# A nanobody against a Pleosporales ACB domain-containing protein

The target, an ACB domain-containing protein from Pleosporales, possibly one domain of it: MPSAKFEEVYKKTREIKTGPSNDDLLNLYAYAKVAQGEDIEKAPKPGMMDFTGKAKRKRWQEVVDANTSQADAEKKYIELGESLIKTHLK

The starting nanobody (VHH): QLQLVESGGGLVQAGGSMRLSCAASRNVYKDIVGWHRQAPGKQRELVAKIIREETAYADSVKGRFTISRDNTKNTVYLQMNSLKVEDTAVYYCAARGLMFEPYYWGQGTQVTVSS

Computed backbone of the complex, before any changes:
């Protein structure tokens, strides 16, 4: 179960409308999936024309392949998320 | 925040070739950049798109059109070969962030293919 701190940061990062780089957003996505305990093997696979979906799944797989625990993914999400909130959330 | 300016359109005979250019106001290598077209009375349709080194094409143009880029000029190209009268349309350059909406659109450039 993700911590209260994770849920707070997760909610705030979703309020950011523009500004973060694509790489930062892909990292947030992948860290959230692992922190939330999502099983990449059960996720729908993106179509060949779905550039966004393919990039998302690729980053998620990389975080899984690095043996990132749920706790570590949570920590990484909070660190990146707080940085992005400070920079981009008005 | 992102401006796109198309050029290269005009009149061309069927069977001919034409290259469209889309100049972007910033680097768009990591963005989805695409060419769309709209013929009179028809819906706007995707023709081709590119992000990094990955490309995708509509079935109607595969083998005839090639999307490419020159990152030193922040420019995306559409090389159109073996042009047909049915390729006649206004061609629009569009870009979006990989993760963000909305789209940014150019003003369009007319391509007219005559027999």
């Amino acid at each position: 179960m993700p911590s209260a701190k994770f849920e707070e940061v997760y909610k705030k990062t979703r309020e950011i409308k523009t500004g973060p780089s694509n790489d930062d957003l892909l990292n947030l996505y992948a860290y959230a999936k692992v922190a939330q305990g999502e099983d990449i093997e059960k996720a729908p696979k993106p179509g060949m024309m779905d550039f966004t979906g393919k990039a998302k799944r690729k980053r998620w797989q990389e975080v899984v392949d690095a043996n990132t625990s749920q706790a570590d993914a949570e920590k990484k999400y909070i660190e990146l998320g707080e940085s992005l909130i400070k920079t981009h959330l008005k | 925040q992102l401006q796109l300016v198309e050029s290269g359109g005009g009149l061309v005979q069927a069977g001919g070739s034409m290259r469209l250019s889309c100049a972007a106001s910033r680097n768009v290598y990591k963005d989805i950049v695409g060419w769309h077209r709209q013929a009179p009375g028809k819906q706007r349709e995707l023709v081709a798109k590119i992000i990094r080194e990955e490309t995708a094409y509509a079935d109607s143009v595969k083998g005839r059109f090639t999307i490419s880029r020159d990152n030193t000029k922040n420019t995306v190209y559409l090389q159109m070969n073996s042009l047909k009268v049915e390729d006649t349309a206004v061609y629009y350059c569009a870009a979006r962030g990989l993760m963000f909406e909305p789209y940014y659109w150019g003003q369009g450039t007319q391509v007219t293919v005559s027999s």

Numbering is sequential along each chain and follows no antibody scheme. All structures and binding outcomes here are computed, not measured.

The site spans two stretches of the target. One runs from a loop, Lys17 to Pro20, into a helix bearing Asn22, Asp23, Leu25 and Leu26. The other comprises loop residue Met49 and helical Phe51, Thr52, Ala55 and Lys56.

The binder surrounds target Phe51 with Ile32 from its first recognition loop, CDR1, and Lys49, Ile51, Glu54 and Ala56 from CDR2. In CDR3, Leu98 and Met99 bridge the helices, while Phe100 lies against the target's Thr18, Pro20 and Leu25. Binder Lys30 and Arg52 form salt bridges with target Asp23.

Each variant carries substitutions in the binder and is compared with the incumbent, the best design so far.

## 1. Positions 28, 30, 54 and 99

Changing valine 28 to isoleucine, lysine 30 to glutamate, glutamate 54 to glycine and methionine 99 to leucine reads as a loss in predicted affinity. In the incumbent, Val28 has no stable contact, Lys30 and Glu54 pair with target Asp23 and Lys54, and Met99 rests against target Asn22, Leu25, Leu26 and Lys56. The variant cannot be placed reliably. Glutamate near Asp23 may be repelled, but no substitution can be blamed alone.

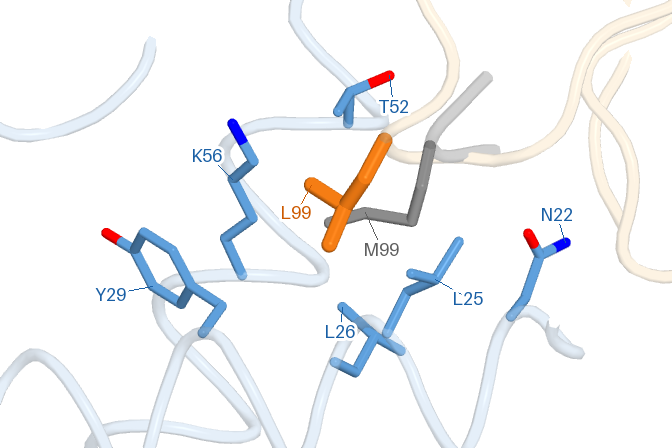
Methionine 99 to leucine near target Asn22, Leu25, Leu26 and Lys56, with the old side chain gray, the new one orange and target residues blue. Throughout, dashed lines are the polar contacts of just the one model drawn; the text counts only contacts that most of the models share.

## 2. Positions 30, 50, 51 and 99

Modeled here are lysine 30 to arginine, isoleucine 50 to leucine, isoleucine 51 to valine and methionine 99 to isoleucine, which together appear to impair binding. Binder Ile51 presses on target Phe51 beforehand, while Ile50 only grazes it. No dependable binding mode emerges afterward. Because charge and hydrophobic character are conserved, side-chain shape probably matters somewhere in this group.

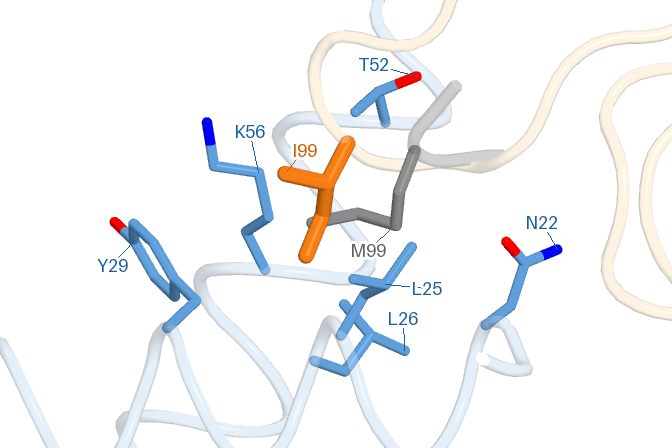
Methionine 99 to isoleucine near target Asn22, Leu25, Leu26 and Lys56.

## 3. Positions 49, 50, 54 and 98

The computed outcome for lysine 49 to phenylalanine, isoleucine 50 to tyrosine, glutamate 54 to methionine and leucine 98 to tryptophan is a loss against the incumbent. Binder Lys49 hydrogen-bonds to the backbone of target Met49, and Leu98 fits among target Asn22, Leu26, Phe51, Thr52 and Ala55. Phenylalanine cannot supply that bond, and tryptophan may be too bulky, though the new contacts are unresolved.

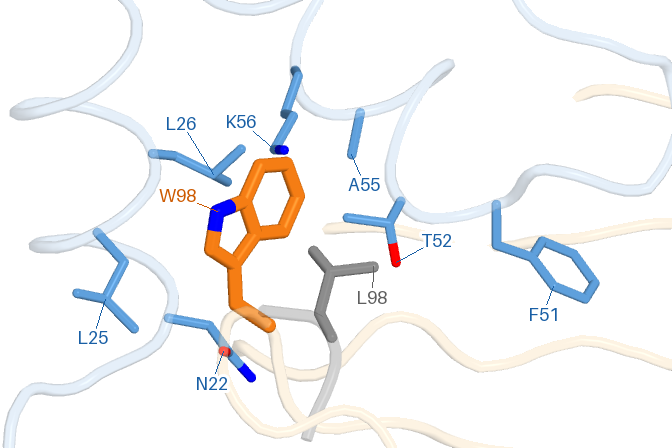
Leucine 98 to tryptophan among target Asn22, Leu26, Phe51, Thr52 and Ala55.

## 4. Position 54

If glutamate 54 to arginine is introduced, binding is expected to suffer. The glutamate lies against target Phe51 and forms a salt bridge with target Lys54. The variant's position is uncertain, but replacing an attraction with repulsion between positive charges would explain the result. The starting design remains the incumbent.

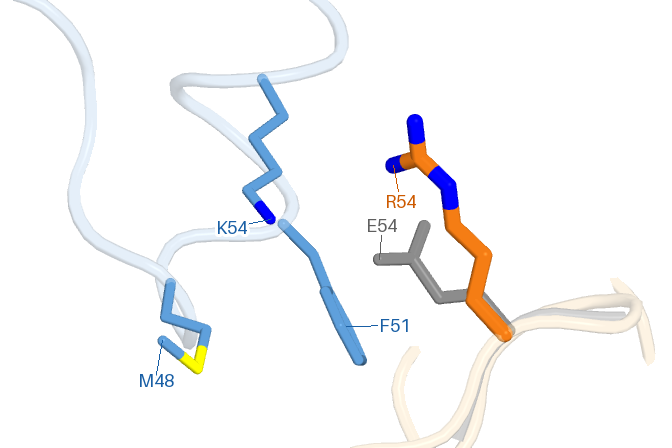
Glutamate 54 to arginine beside target Met48, Phe51 and Lys54.

## 5. Position 101

With glutamate 101 to lysine, predicted affinity rises above the incumbent's. The glutamate, in CDR3, has no lasting partner, whereas lysine hydrogen-bonds to the backbone of target Pro20. A proline backbone can only accept hydrogen bonds, so a donor suits it. This apparently outweighs the loss of binder Leu98's backbone bond to target Asn22 and Phe100's packing against target Leu25. Lys101 is carried forward.

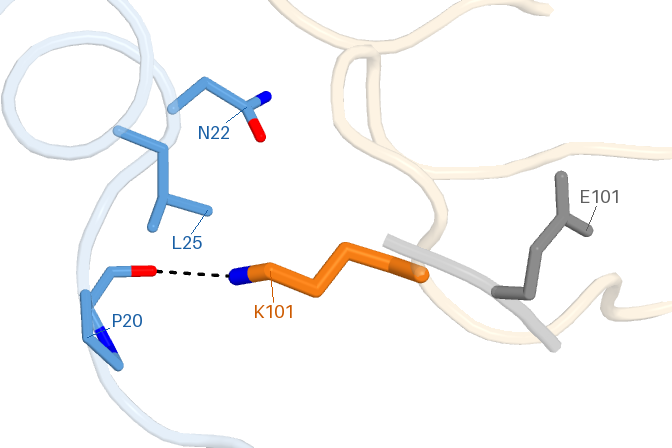
Glutamate 101 to lysine near target Pro20, Asn22 and Leu25.

## 6. Position 55

The prediction for threonine 55 to tyrosine is probably no real difference in affinity. Either side chain at this CDR2 position merely brushes target Phe51. Binder Leu46 gains contact with target Met49 without evident benefit, and threonine stays.

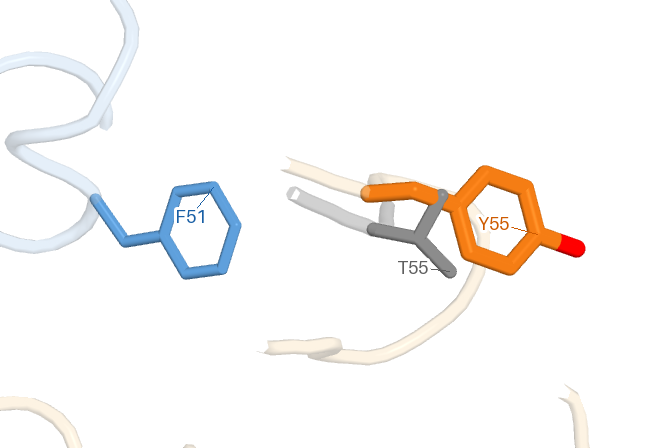
Threonine 55 to tyrosine beside target Phe51.

## 7. Position 52

Arginine 52 to tryptophan, as modeled, appears to impair binding. In this incumbent Arg52 no longer holds a steady contact with the target, and the variant has no reliable placement, so the contacts do not explain the loss.

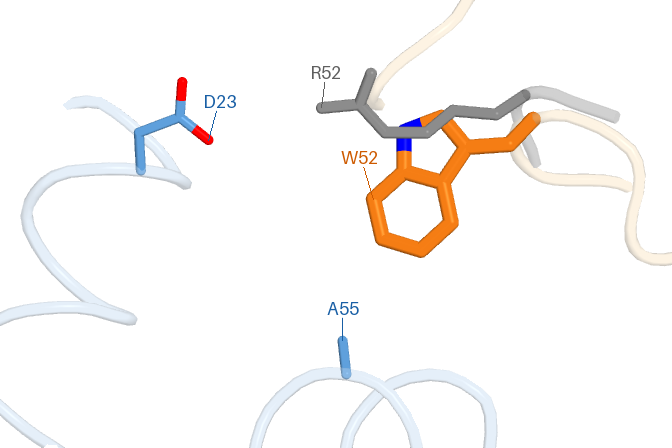
Arginine 52 to tryptophan near target Asp23 and Ala55.

## 8. Positions 30, 49, 54 and 98

For lysine 30 to glutamine, lysine 49 to isoleucine, glutamate 54 to phenylalanine and leucine 98 to histidine, the computed binding outcome is a large loss. Binder Lys30 now only skims target Asn22, but the other positions are well engaged. The variant removes the side chains that bond to target Met49 and Lys54 and puts a polar ring in leucine's place. Any of these may contribute, and no convincing complex emerges.

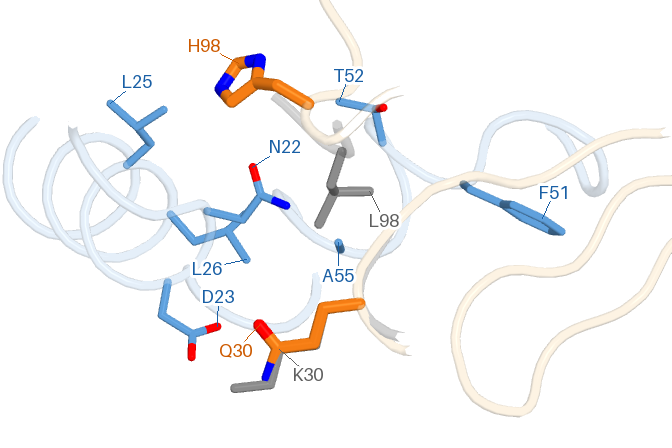
Leucine 98 to histidine and lysine 30 to glutamine, overlaid on the earlier design's pose, near target Asn22, Asp23, Phe51 and Thr52.

## 9. Position 100

If phenylalanine 100 to tyrosine is introduced, the predicted verdict is a large improvement in binding. The incumbent's phenylalanine leans on target Thr52. Tyrosine instead lies against target Thr18 and Leu25 and hydrogen-bonds to the backbone of Gly19 and Pro20, while binder Arg96 gains a hydrogen bond to Thr52. The added hydroxyl plausibly anchors the ring to the exposed backbone of the loop. Tyr100 joins Lys101 in the incumbent.

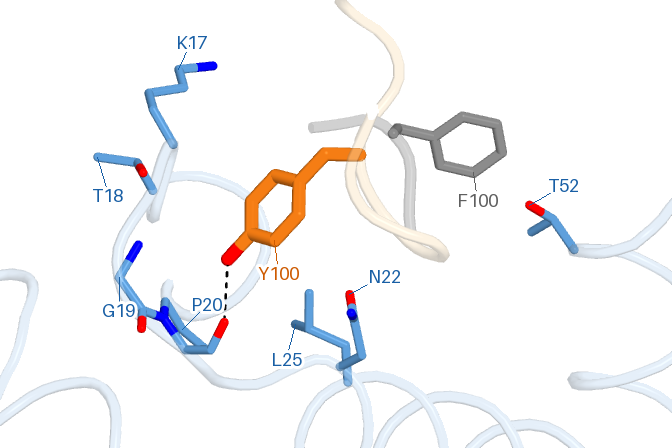
Phenylalanine 100 to tyrosine with target Thr18, Gly19, Pro20, Leu25 and Thr52.

## 10. Position 99

With methionine 99 to proline, predicted affinity sinks far below the incumbent's. Methionine contacts target Asn22, Leu25, Leu26 and Lys56, and its backbone now hydrogen-bonds to Asn22. Proline lacks that reach and constrains the backbone, which may be why the variant finds no well-defined position.

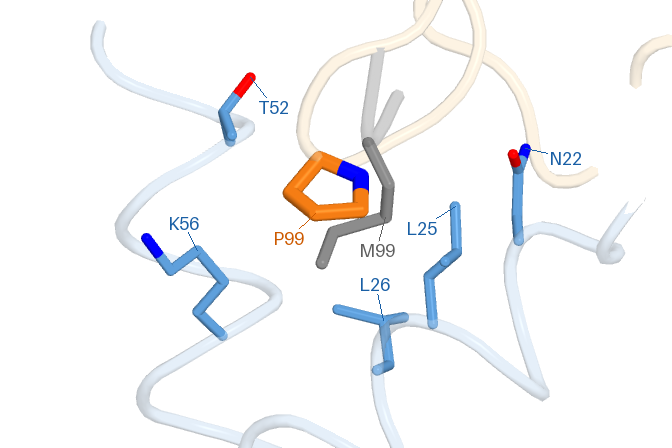
Methionine 99 to proline near target Asn22, Leu25, Leu26 and Lys56.

## 11. Position 100

Tyrosine 100 to tryptophan reads as a large loss in predicted affinity. The bigger ring spreads across target Lys17 to Pro20 and Leu25 and keeps the hydrogen bond to Pro20. However, the bond to Gly19 disappears, as does that between binder Arg96 and target Thr52. Polar geometry seems to count for more here than breadth of contact.

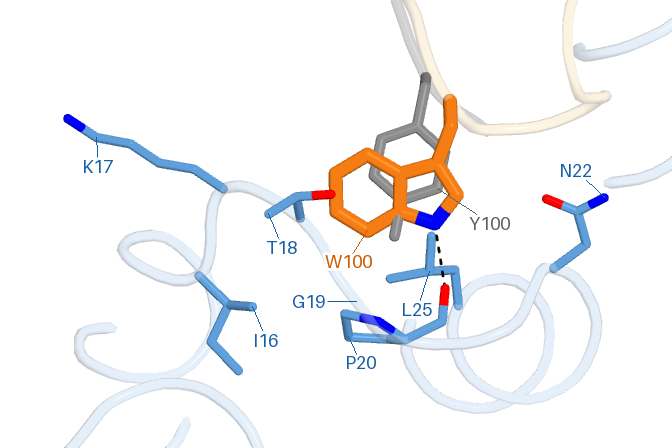
Tyrosine 100 to tryptophan beside target Lys17, Thr18, Gly19, Pro20 and Leu25.

## 12. Position 55

The substitution modeled here, threonine 55 to valine, appears to leave binding unaffected. Exchanging a hydroxyl for a methyl preserves the glancing contact with target Phe51, consistent with a peripheral position. Threonine is retained.

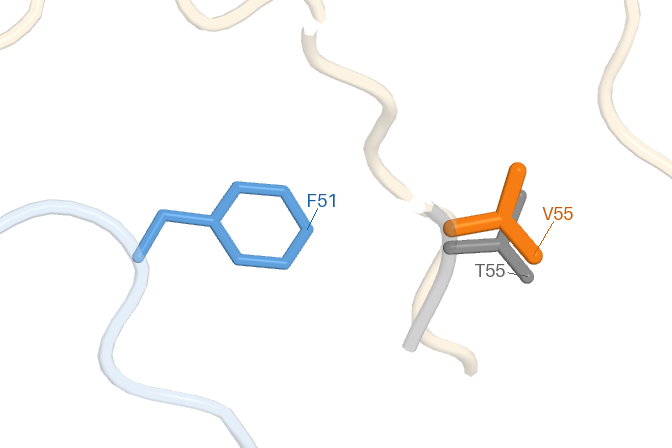
Threonine 55 to valine beside target Phe51.

## 13. Position 100

Against the incumbent, the computed binding outcome for tyrosine 100 to valine is a large loss. Valine scarcely reaches target Asn22 and Leu25, forfeiting tyrosine's packing and its bonds to the loop. Binder Leu98 also loses contact with Asn22. A short hydrophobic side chain apparently cannot span the gap.

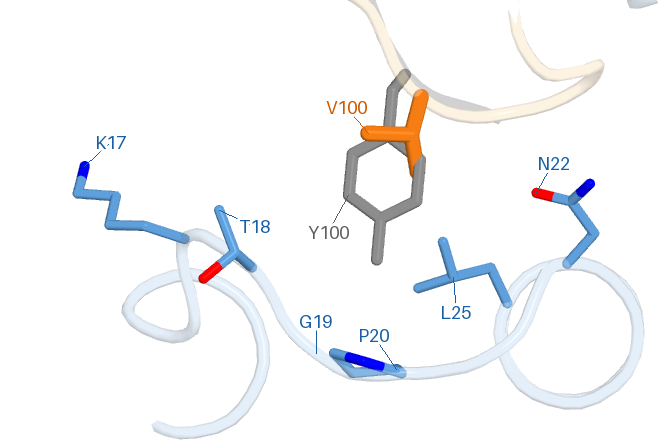
Tyrosine 100 to valine near target Thr18, Gly19, Pro20, Asn22 and Leu25.

## 14. Positions 30, 51, 54 and 102

If lysine 30 to glutamine, isoleucine 51 to phenylalanine, glutamate 54 to serine and proline 102 to lysine are introduced together, binding is expected to improve. Gln30 makes a backbone hydrogen bond with target Asn22, which lysine only skimmed. The binder's new Phe51 and Ser54 both keep contact with the target's Phe51, although the salt bridge to target Lys54 is gone. Position 102 has no steady contact before or after.

Packing between aromatic rings or the new hydrogen bond could supply the gain, but neither is isolated. All four substitutions are carried forward.

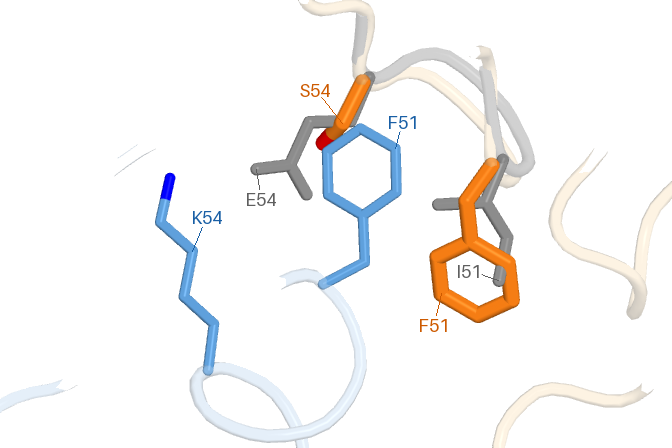
Glutamate 54 to serine and isoleucine 51 to phenylalanine beside target Phe51 and Lys54.

## 15. Positions 51, 53, 54 and 99

With phenylalanine 51 to isoleucine, glutamate 53 to aspartate, serine 54 to methionine and methionine 99 to leucine, predicted affinity falls far below the incumbent's. Binder positions 51 and 54 still touch target Phe51, and 53 remains unengaged. Leu99 keeps methionine's packing partners but loses the backbone bond to target Asn22. Removal of the aromatic ring or a poorer fit at 99 may matter, though such similar contacts explain little of so large a drop.

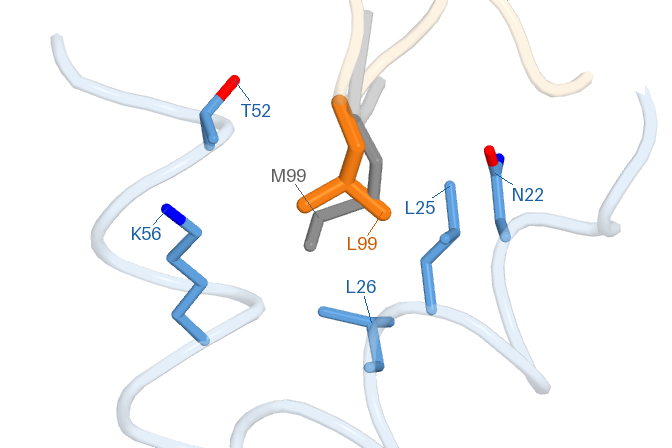
Methionine 99 to leucine among target Asn22, Leu25, Leu26 and Lys56.

## 16. Position 52

Arginine 52 to glutamate reads as no real difference in predicted affinity. Arginine's salt bridge to target Asp23, present again in this incumbent, is lost, and glutamate finds no stable partner. Binder Met99 also loses its backbone bond to target Asn22. Neither interaction therefore seems essential. The incumbent keeps Arg52.

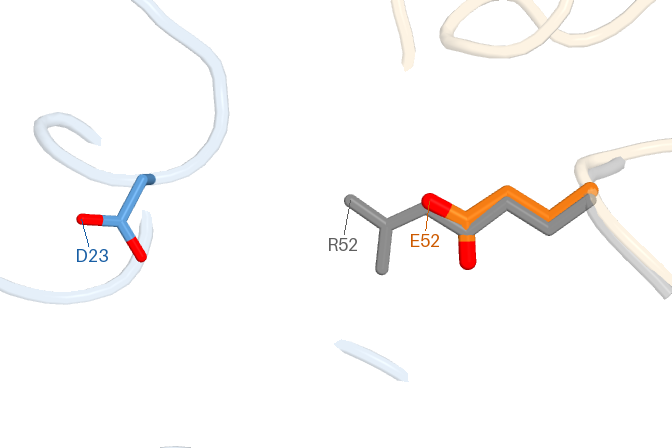
Arginine 52 to glutamate beside target Asp23.

## 17. Position 98

When leucine 98 to aspartate is modeled, it appears to impair binding severely. Leucine nestles among target Asn22, Phe51, Thr52 and Ala55, with a backbone hydrogen bond to Thr52. The variant yields no trustworthy arrangement, plausibly because aspartate removes nonpolar surface and brings a charge that is costly to bury.

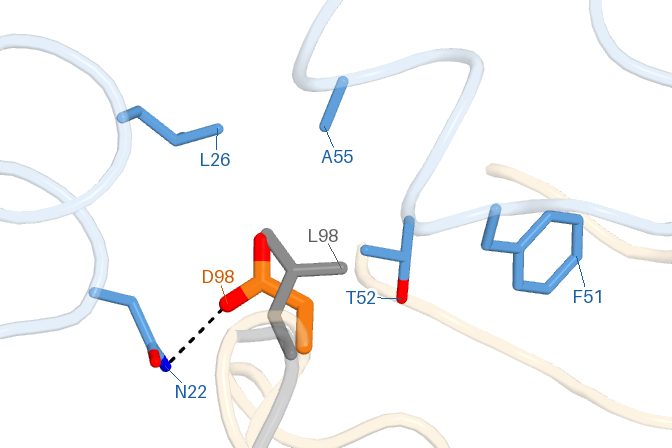
Leucine 98 to aspartate among target Asn22, Phe51, Thr52 and Ala55.

## 18. Position 100

The computed binding outcome for tyrosine 100 to serine is a loss relative to the incumbent. Serine keeps none of tyrosine's contacts, suggesting that a hydroxyl needs the ring to carry it to the target loop. Binder Leu98 and Met99 also lose packing against target Phe51 and Asn22, respectively. A new hydrogen bond from binder Gln30 to Asn22 does not appear to compensate.

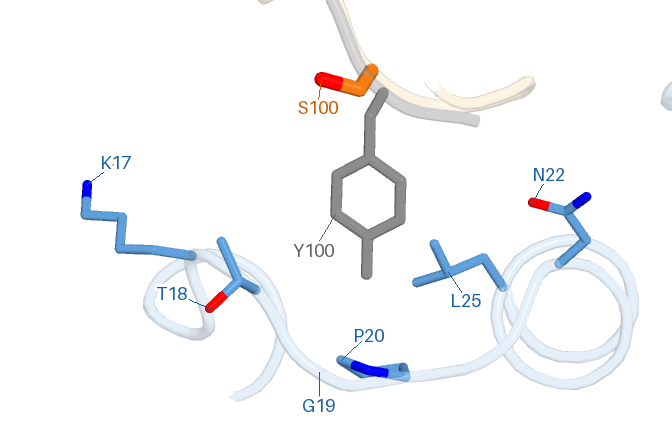
Tyrosine 100 to serine near target Thr18, Gly19, Pro20 and Leu25.

## 19. Position 98

If leucine 98 to isoleucine is introduced, the predicted verdict is weaker binding. Isoleucine gains contact with target Leu26 and a backbone bond to Asn22, but gives up packing against Phe51, Thr52 and Ala55. Elsewhere, binder Gln30 and Phe51 gain contacts with target Asp23 and Ala55, while binder Lys49 and Met99 lose packing against target Met49 and Asn22. Binder Arg52 also approaches the like-charged target Lys58. Branching closer to the backbone seems to shift the wider interface, and leucine stays.

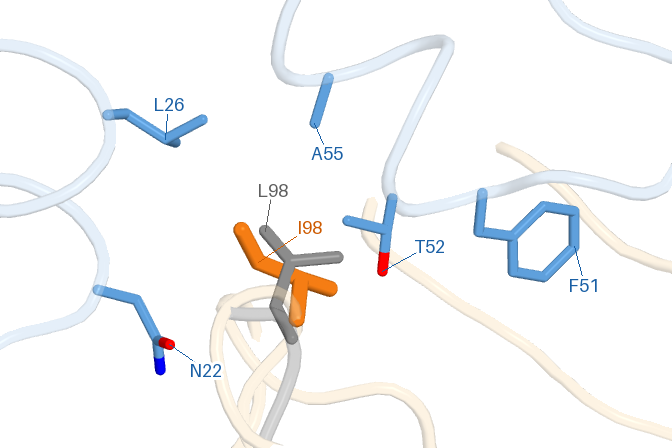
Leucine 98 to isoleucine among target Asn22, Leu26, Phe51, Thr52 and Ala55.

## The resulting design

The best design overall is variant 14, with a confidently modeled interface and predicted binding far better than the start's. It differs from the start by Gln30, Phe51, Ser54, Tyr100, Lys101 and Lys102.

Its sequence: QLQLVESGGGLVQAGGSMRLSCAASRNVYQDIVGWHRQAPGKQRELVAKIFRESTAYADSVKGRFTISRDNTKNTVYLQMNSLKVEDTAVYYCAARGLMYKKYYWGQGTQVTVSS

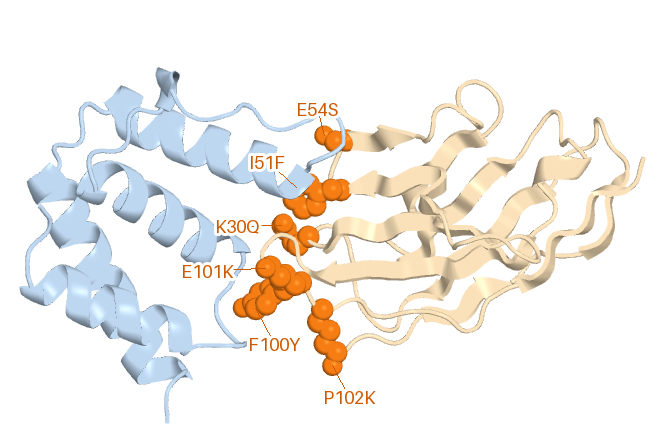
The whole final complex, with the target pale blue, the binder pale orange and side chains that differ from the start as orange spheres.

## What the target wants from a binder

The predictions favor a CDR3 that combines nonpolar packing across the helices with hydrogen bonds to the target's loop backbone. Leucine at 98 and flexible methionine at 99 supply the packing. Tyrosine at 100, the largest isolated gain, provides both a ring and a well-placed donor for target Gly19 and Pro20. Lysine is preferred to glutamate at 101.

Around target Met49 and Phe51, the favored binder presents Ile32, Lys49, Phe51, Ser54 and Ala56, with Gln30 meeting target Asn22 nearby. Individual preferences are less certain here, because these residues are either never varied or tested only in groups.

The predictions disfavor aspartate or isoleucine at binder position 98, proline at 99, and tryptophan or small side chains at 100, along with arginine at 54 and tryptophan at 52. Position 55 is tolerant, and the salt bridges to target Asp23 and Lys54 appear dispensable. Above all, the predictions favor preserving side-chain shape and hydrogen-bond geometry at binder positions 98 to 100.